# Nanobody variants against the HTH domain of YdfF

The surface covered by this nanobody comprised a helix near the end of the target domain, the strand and loop leading into it, and a neighbouring stretch from earlier in the chain. The target was the ArsR-type helix-turn-helix (HTH) domain of YdfF, an uncharacterized transcriptional regulator from Bacillus subtilis. All structures and shifts in binding were computed, and none was checked by experiment.

Target sequence: MNPNIAKISSLLSDPSRSSILLSLMDGRIHPAGELAYLANIKPQTASFHLNKLLEAKLISVEKHGRHRYYRLADSDAANVIEQLLHIAPKAK

Starting nanobody: EVQLLESGGGEVQPGGSLRLSCAASGFTIGRSWMSWYRQAPGKQREWVSTISFGGTTNYAESVKGRFTISRDNAKNTLYLQMSSLRAEDTAVYYCAKASRYLRPGYYDESYYDYWGQGTLVTVKP

Computed backbone of the complex, before any changes:
Amino acid sequence: MNPNIAKISSLLSDPSRSSILLSLMDGRIHPAGELAYLANIKPQTASFHLNKLLEAKLISVEKHGRHRYYRLADSDAANVIEQLLHIAPKAK
Amino acid sequence: EVQLLESGGGEVQPGGSLRLSCAASGFTIGRSWMSWYRQAPGKQREWVSTISFGGTTNYAESVKGRFTISRDNAKNTLYLQMSSLRAEDTAVYYCAKASRYLRPGYYDESYYDYWGQGTLVTVKP
Repeated sequence: MNPNIAKISSLLSDPSRSSILLSLMDGRIHPAGELAYLANIKPQTASFHLNKLLEAKLISVEKHGRHRYYRLADSDAANVIEQLLHIAPKAK
Repeated sequence: EVQLLESGGGEVQPGGSLRLSCAASGFTIGRSWMSWYRQAPGKQREWVSTISFGGTTNYAESVKGRFTISRDNAKNTLYLQMSSLRAEDTAVYYCAKASRYLRPGYYDESYYDYWGQGTLVTVKP
């Protein structure tokens, strides 16, 4: 029985979630508002996508005071995105 | 404050080996794109090797098969294991931290926000 890669693949297929993940590739923490702005989506939509990524453990969240900051969960999550960037069709 | 401190340089005979270290502070090396660069006297600084956030390694063609980049996340330290050294490997070696993710083949120096002071490697003629 194979691991459920379809669950992970389906999360990566969404353009907004992909954009959020790419923004996290610098290895730094980012607030939700910045990720929403970079992905050109509304804050509520960003929160929805961030929660889905959190549930899948592709990202993690840190609290600093009253603020929530997001980052890629680990190097395995980063490696998945890196390999996709390698094989994906090039865009300008 | 981010700091990068290289060590392990020295003089070596052709065919010899050295391991360079780059101790990092002020950031987590295991979540960063880290590169080695080198600069020979009178030449431009050139890219040698990169290890990605995800652990993927890439090498300049001139060093493939002879150099191995690695990291120890517990020690927050980057390494360059150099073997089969040649006279043309003589240079000051720098470790550098990128400010963004790096795609294979795209290692412009402007993508790096922190550089070490360098460690000299001399391979005798």

Residues were numbered sequentially along each chain, not by an antibody scheme. In the starting model, binder Arg31 in CDR1 met the target strand, CDR2 lay against the helix, and binder Tyr101 in CDR3 touched target Met25 and Leu85. Each variant was compared with the parent sequence, the best design up to that point.

## 1. Positions 33 and 99

With isoleucine in place of Trp33 and tyrosine in place of Ser99, the nanobody was predicted to bind worse. Position 33 switched its packing from target Glu82 to Asp26, and Tyr99 gained a backbone hydrogen bond to target Arg28. Binder Thr56 lost its bond to target Asn79, and binder Tyr101 left target Leu85, losses that may have outweighed the gains. Neither change was kept.

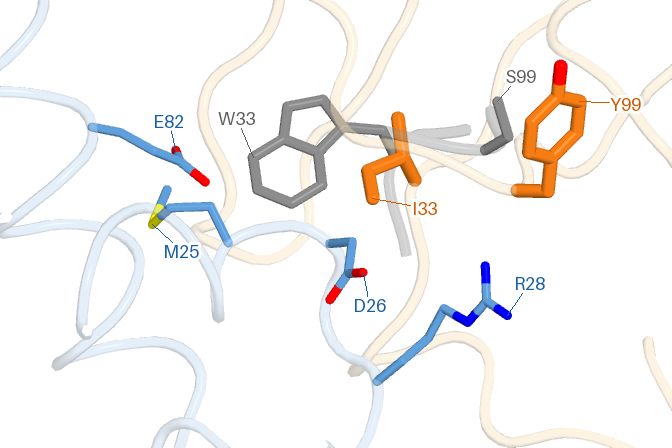
Isoleucine in place of Trp33 and tyrosine in place of Ser99, with old side chains gray, new ones orange, and target Met25, Asp26, Arg28 and Glu82 blue. Each close-up shows one of several predicted models, with close polar atoms joined by dashes; a bond that most other predictions lack is treated as absent in the text.

## 2. Positions 31 and 53

Leucine in place of Arg31, with asparagine in place of Phe53, was expected to reduce affinity greatly. Arg31 had hydrogen-bonded to the backbone of target Leu72 and Ala73, while Phe53 had nestled among target Gly27, Leu72, Asp74, Ser75 and Ala78. No reliable complex emerged. Leucine's side chain cannot donate hydrogen bonds and asparagine offers little nonpolar surface, so either could have been responsible.

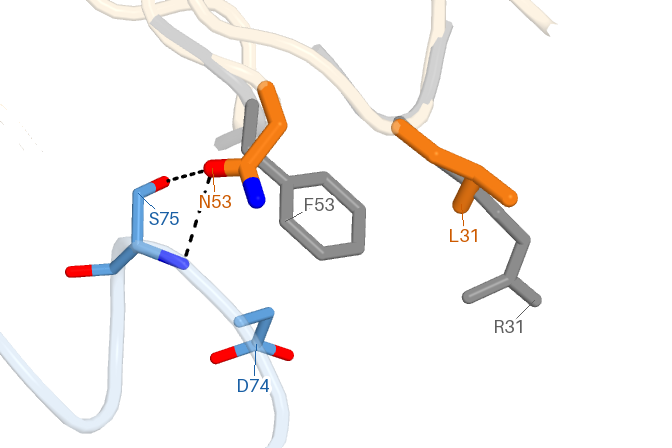
Leucine in place of Arg31 and asparagine in place of Phe53 near target Asp74 and Ser75, with the parent overlaid on the new pose.

## 3. Positions 53 and 99

A variant with tryptophan in place of Phe53 and lysine in place of Ser99 was predicted to bind far worse. Its position on the target was uncertain. The larger ring may have overfilled the phenylalanine site, or lysine may have been repelled by target Arg28, which serine had only grazed.

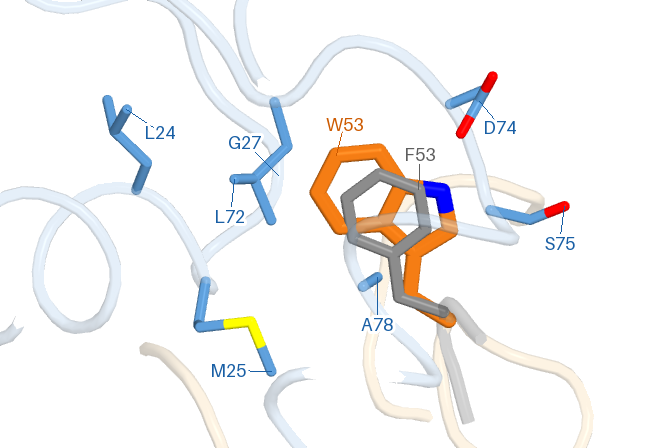
Tryptophan in place of Phe53, shown with target residues including Gly27, Leu72, Ser75 and Ala78.

## 4. Positions 31 and 56

Glutamine in place of Arg31 and histidine in place of Thr56 together lowered predicted affinity sharply. The new contacts could not be assigned. Glutamine may have been too short to reach the target backbone, or histidine too bulky to reproduce threonine's hydrogen bonds to target Asn79 and Gln83.

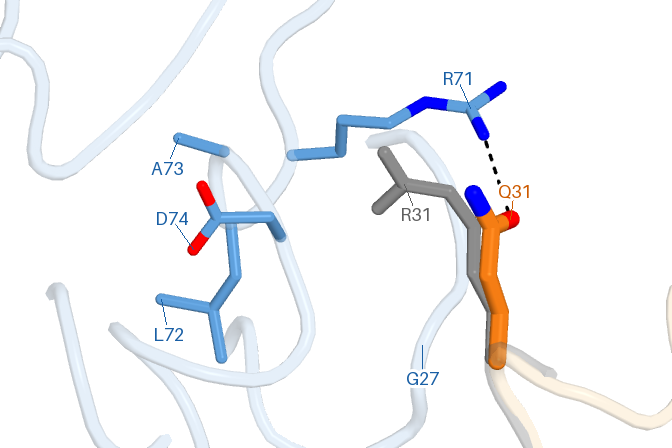
Glutamine in place of Arg31, shown with target Gly27 and Arg71 through Asp74.

## 5. Position 33

Methionine in place of Trp33 was expected to enhance affinity slightly. Tryptophan had rested against target Glu82, whereas methionine made no lasting target contact. Glu82 instead gained a hydrogen bond from binder Thr56 and packing from binder Tyr101, suggesting that the slimmer, flexible side chain let these residues settle around it. This variant became the parent sequence.

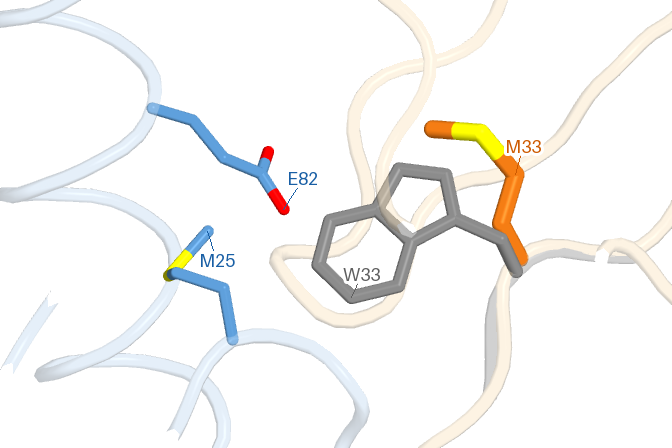
Methionine in place of Trp33, shown with target Met25 and Glu82.

## 6. Position 101

With tryptophan in place of Tyr101, much worse binding was predicted. Tyrosine had packed against target Met25, Glu82 and Leu85, but the variant had no dependable pose. Aromatic character alone was apparently insufficient, perhaps because the fused rings were too broad for this site.

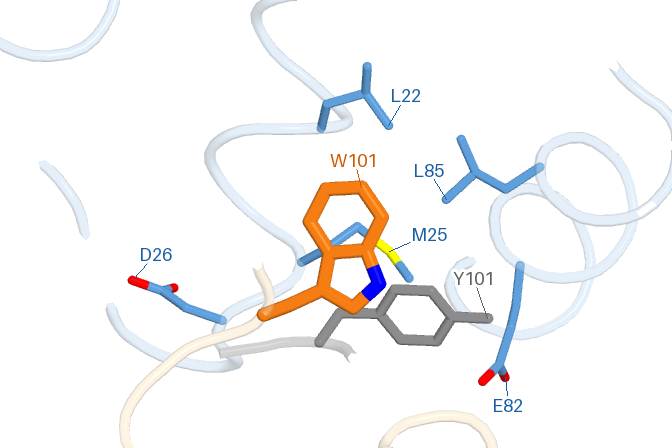
Tryptophan in place of Tyr101, shown with target Leu22, Met25, Asp26, Glu82 and Leu85.

## 7. Positions 31 and 54

Glutamate in place of Arg31, combined with histidine in place of Gly54, was predicted to weaken binding severely. No trustworthy arrangement was found. Although glutamate might have complemented target Arg71, it could not donate arginine's hydrogen bonds. Histidine may also have obstructed the close approach that let the glycine backbone bond to target Asn79 and Glu82.

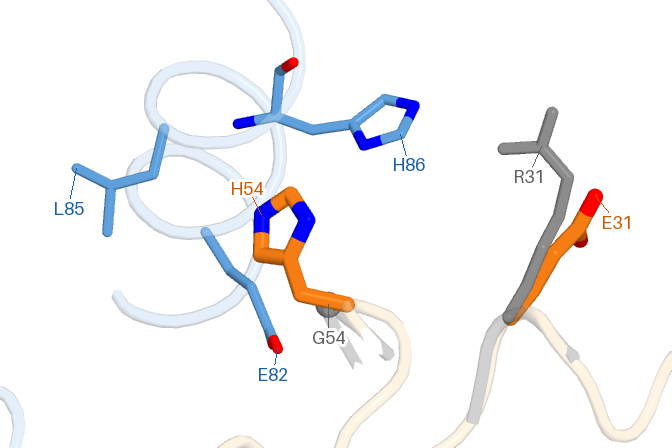
Glutamate in place of Arg31 and histidine in place of Gly54, with target Glu82, Leu85 and His86 and the parent overlaid on the new pose.

## 8. Positions 56 and 111

The variant carrying asparagine in place of Thr56 and glutamate in place of Tyr111 was predicted to bind better. Asparagine retained the hydrogen bonds to target Asn79, Glu82 and Gln83, and position 111 had no stable target contact before or after. Binder Gly54 lost its bond to target Asn79, and binder Arg103 approached the similarly charged target Lys90. These contacts did not explain the gain. Both changes were carried forward.

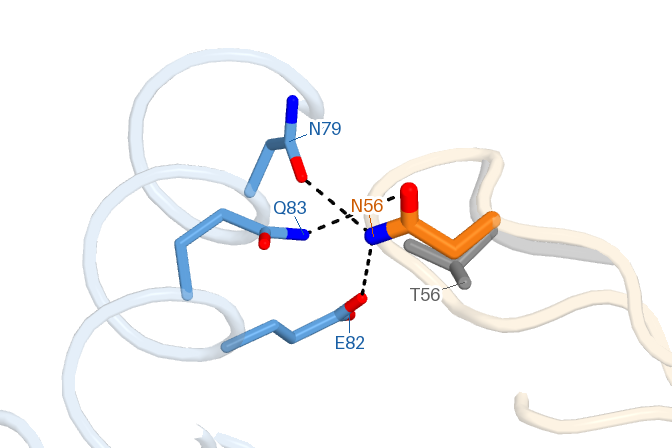
Asparagine in place of Thr56, shown with target Asn79, Glu82 and Gln83.

## 9. Positions 33 and 103

Tyrosine in place of Met33 and leucine in place of Arg103 left predicted affinity about the same. Tyrosine added packing against target Met25 and Glu82 and a hydrogen bond to the latter, while position 103 traded target Lys90 for Leu85. Binder Tyr101 lost contact with target Glu82, possibly offsetting these additions. The parent sequence was retained.

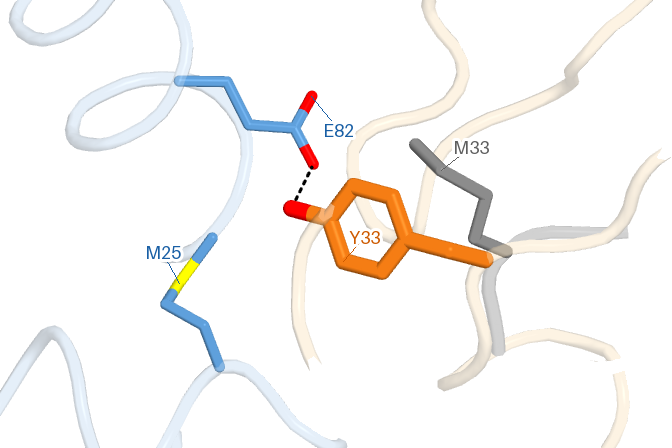
Tyrosine in place of Met33, shown with target Met25 and Glu82.

## 10. Positions 30 and 103

With asparagine in place of Gly30 and leucine in place of Arg103, essentially unchanged affinity was expected. Neither residue at position 30 engaged the target steadily. Leucine removed the positive charge beside target Lys90 but gave up arginine's packing there and only brushed target Leu85. Neither change was adopted.

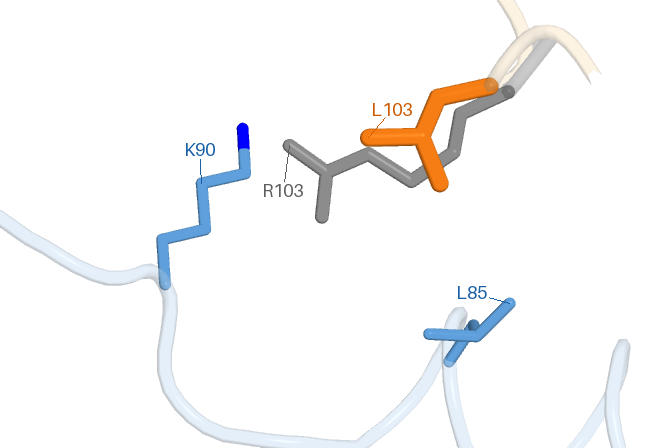
Leucine in place of Arg103, shown with target Leu85 and Lys90.

## 11. Positions 52 and 54

Arginine in place of Ser52, with threonine in place of Gly54, was expected to reduce affinity substantially. Both original residues had hydrogen-bonded to target Glu82, and the variant could not be placed with confidence. Although arginine complements glutamate in charge, this part of CDR2 probably lacked room for one or both larger side chains.

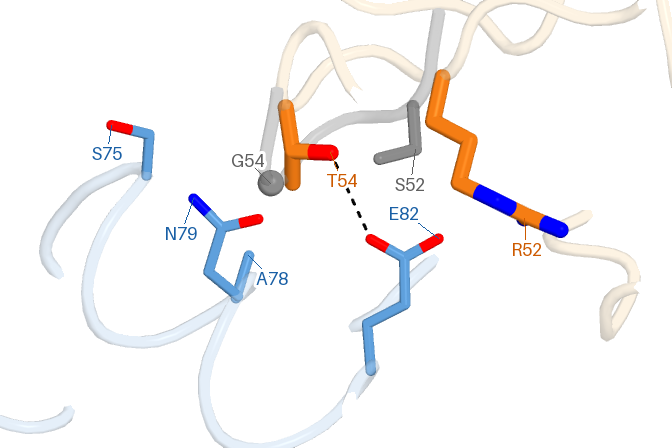
Arginine in place of Ser52 and threonine in place of Gly54, shown with target Ser75, Ala78, Asn79 and Glu82.

## 12. Position 103

With only leucine in place of Arg103, the nanobody was predicted to bind about as well as its parent. Leucine packed against target Leu85 instead of Lys90, and binder Pro104 met target His86. Relief of charge repulsion and the new contacts may simply have balanced the packing lost. The parent sequence stood.

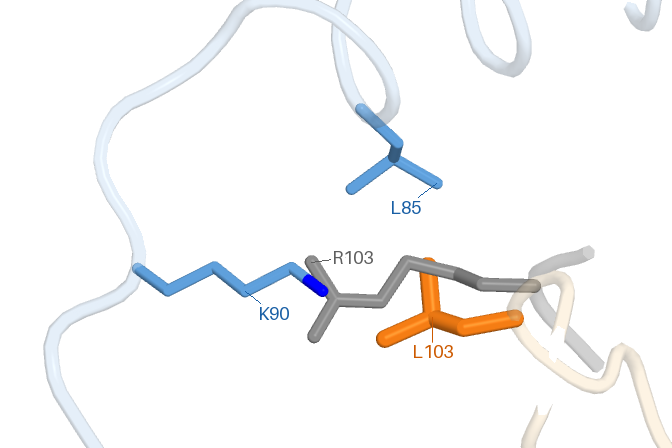
Leucine in place of Arg103 as a single change, shown with target Leu85 and Lys90.

## 13. Positions 53 and 99

Leucine in place of Phe53 and tyrosine in place of Ser99 gave far worse predicted binding. Leucine touched target Met25 rather than the site around target Leu72 and Ala78, and binder Arg31 lost its bond to target Ala73. Tyrosine, like serine, merely skimmed target Asp26 and Arg28, so the vacated phenylalanine site seemed the likelier cause, although this variant did not isolate it.

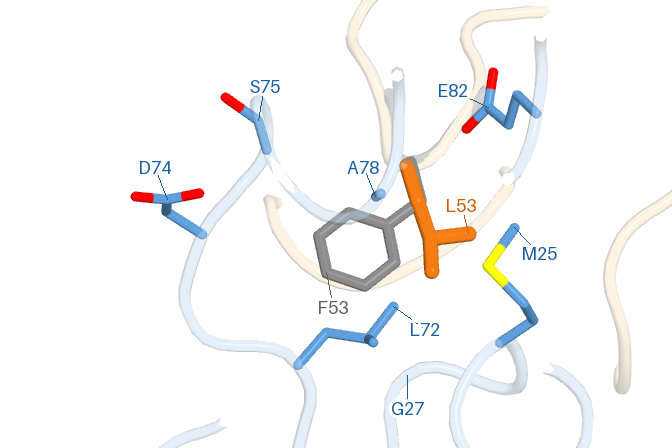
Leucine in place of Phe53, shown with target residues including Met25, Gly27, Leu72 and Ala78.

## 14. Positions 99 and 103

Histidine in place of Ser99, together with leucine in place of Arg103, was expected to enhance affinity slightly. Histidine kept a glancing contact with target Asp26 but none with Arg28, and leucine exchanged target Lys90 for Leu85. Since leucine alone had been neutral, the gain presumably came from histidine or the combination, though the contacts offered no clear mechanism. Both changes entered the parent sequence.

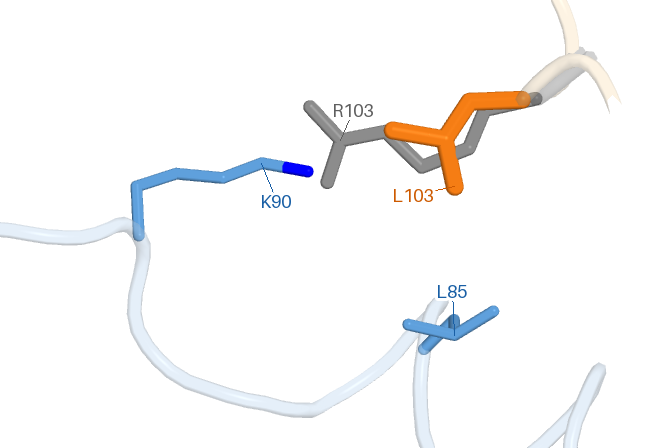
Leucine in place of Arg103, drawn with target Leu85 and Lys90.

## 15. Positions 53 and 101

With threonine in place of Phe53 and methionine in place of Tyr101, the variant was predicted to bind much worse. No convincing pose remained. The changes removed rings from two target patches, one around Leu72 and one around Leu85, and either loss of packing could have unsettled the complex.

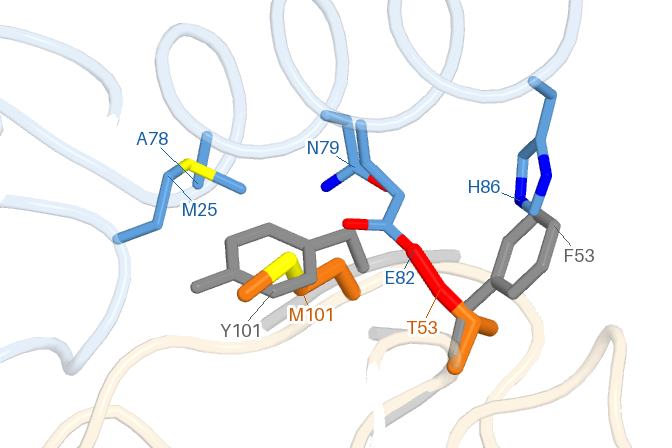
Threonine in place of Phe53 and methionine in place of Tyr101, with target Met25, Ala78, Asn79, Glu82 and His86 and the parent overlaid on the new pose.

## 16. Position 53

Arginine in place of Phe53 was expected to cause a large reduction in affinity. Its contacts could not be modelled reliably, but this single change isolated the importance of position 53. A flexible, charged side chain was probably ill suited to replace a flat nonpolar ring against target Gly27, Leu72 and Ala78.

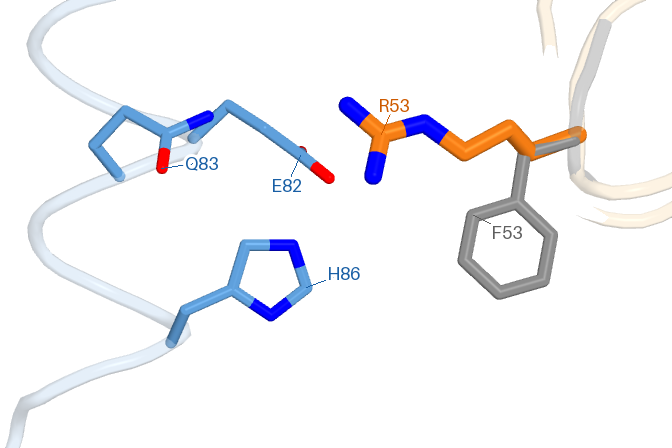
Arginine in place of Phe53, with target Glu82, Gln83 and His86 and the parent overlaid on the new pose.

## The final design and the target's preferences

Variant 14 was the best overall, differing from the start by Met33, Asn56, His99, Leu103 and Glu111. It was predicted to bind far better than the starting nanobody, with moderate confidence in the modelled interface.

Final nanobody: EVQLLESGGGEVQPGGSLRLSCAASGFTIGRSMMSWYRQAPGKQREWVSTISFGGNTNYAESVKGRFTISRDNAKNTLYLQMSSLRAEDTAVYYCAKAHRYLLPGYYDESEYDYWGQGTLVTVKP

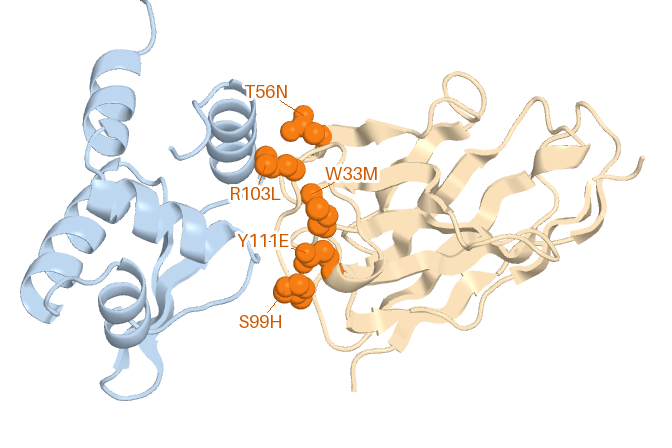
The final complex, with the target pale blue, the binder pale orange, and side chains that differ from the start as orange spheres.

The predictions favored a binder with two aromatic anchors: Phe53 against target Gly27, Leu72 and Ala78, and Tyr101 against target Met25, Glu82 and Leu85. They also favored compact hydrogen-bonding residues around target Glu82, namely binder Ser52, Gly54 and Asn56, and a long donor, Arg31, reaching the target backbone despite the nearby target Arg71. The evidence for those four positions came only from paired changes.

At the edges of the interface, binder position 33 accepted methionine or tyrosine, and position 103 arginine or leucine. The changes to avoid, according to the predictions, were replacing either anchor, even with a larger aromatic ring, adding bulk at positions 52, 54 or 56, and giving up the arginine at position 31.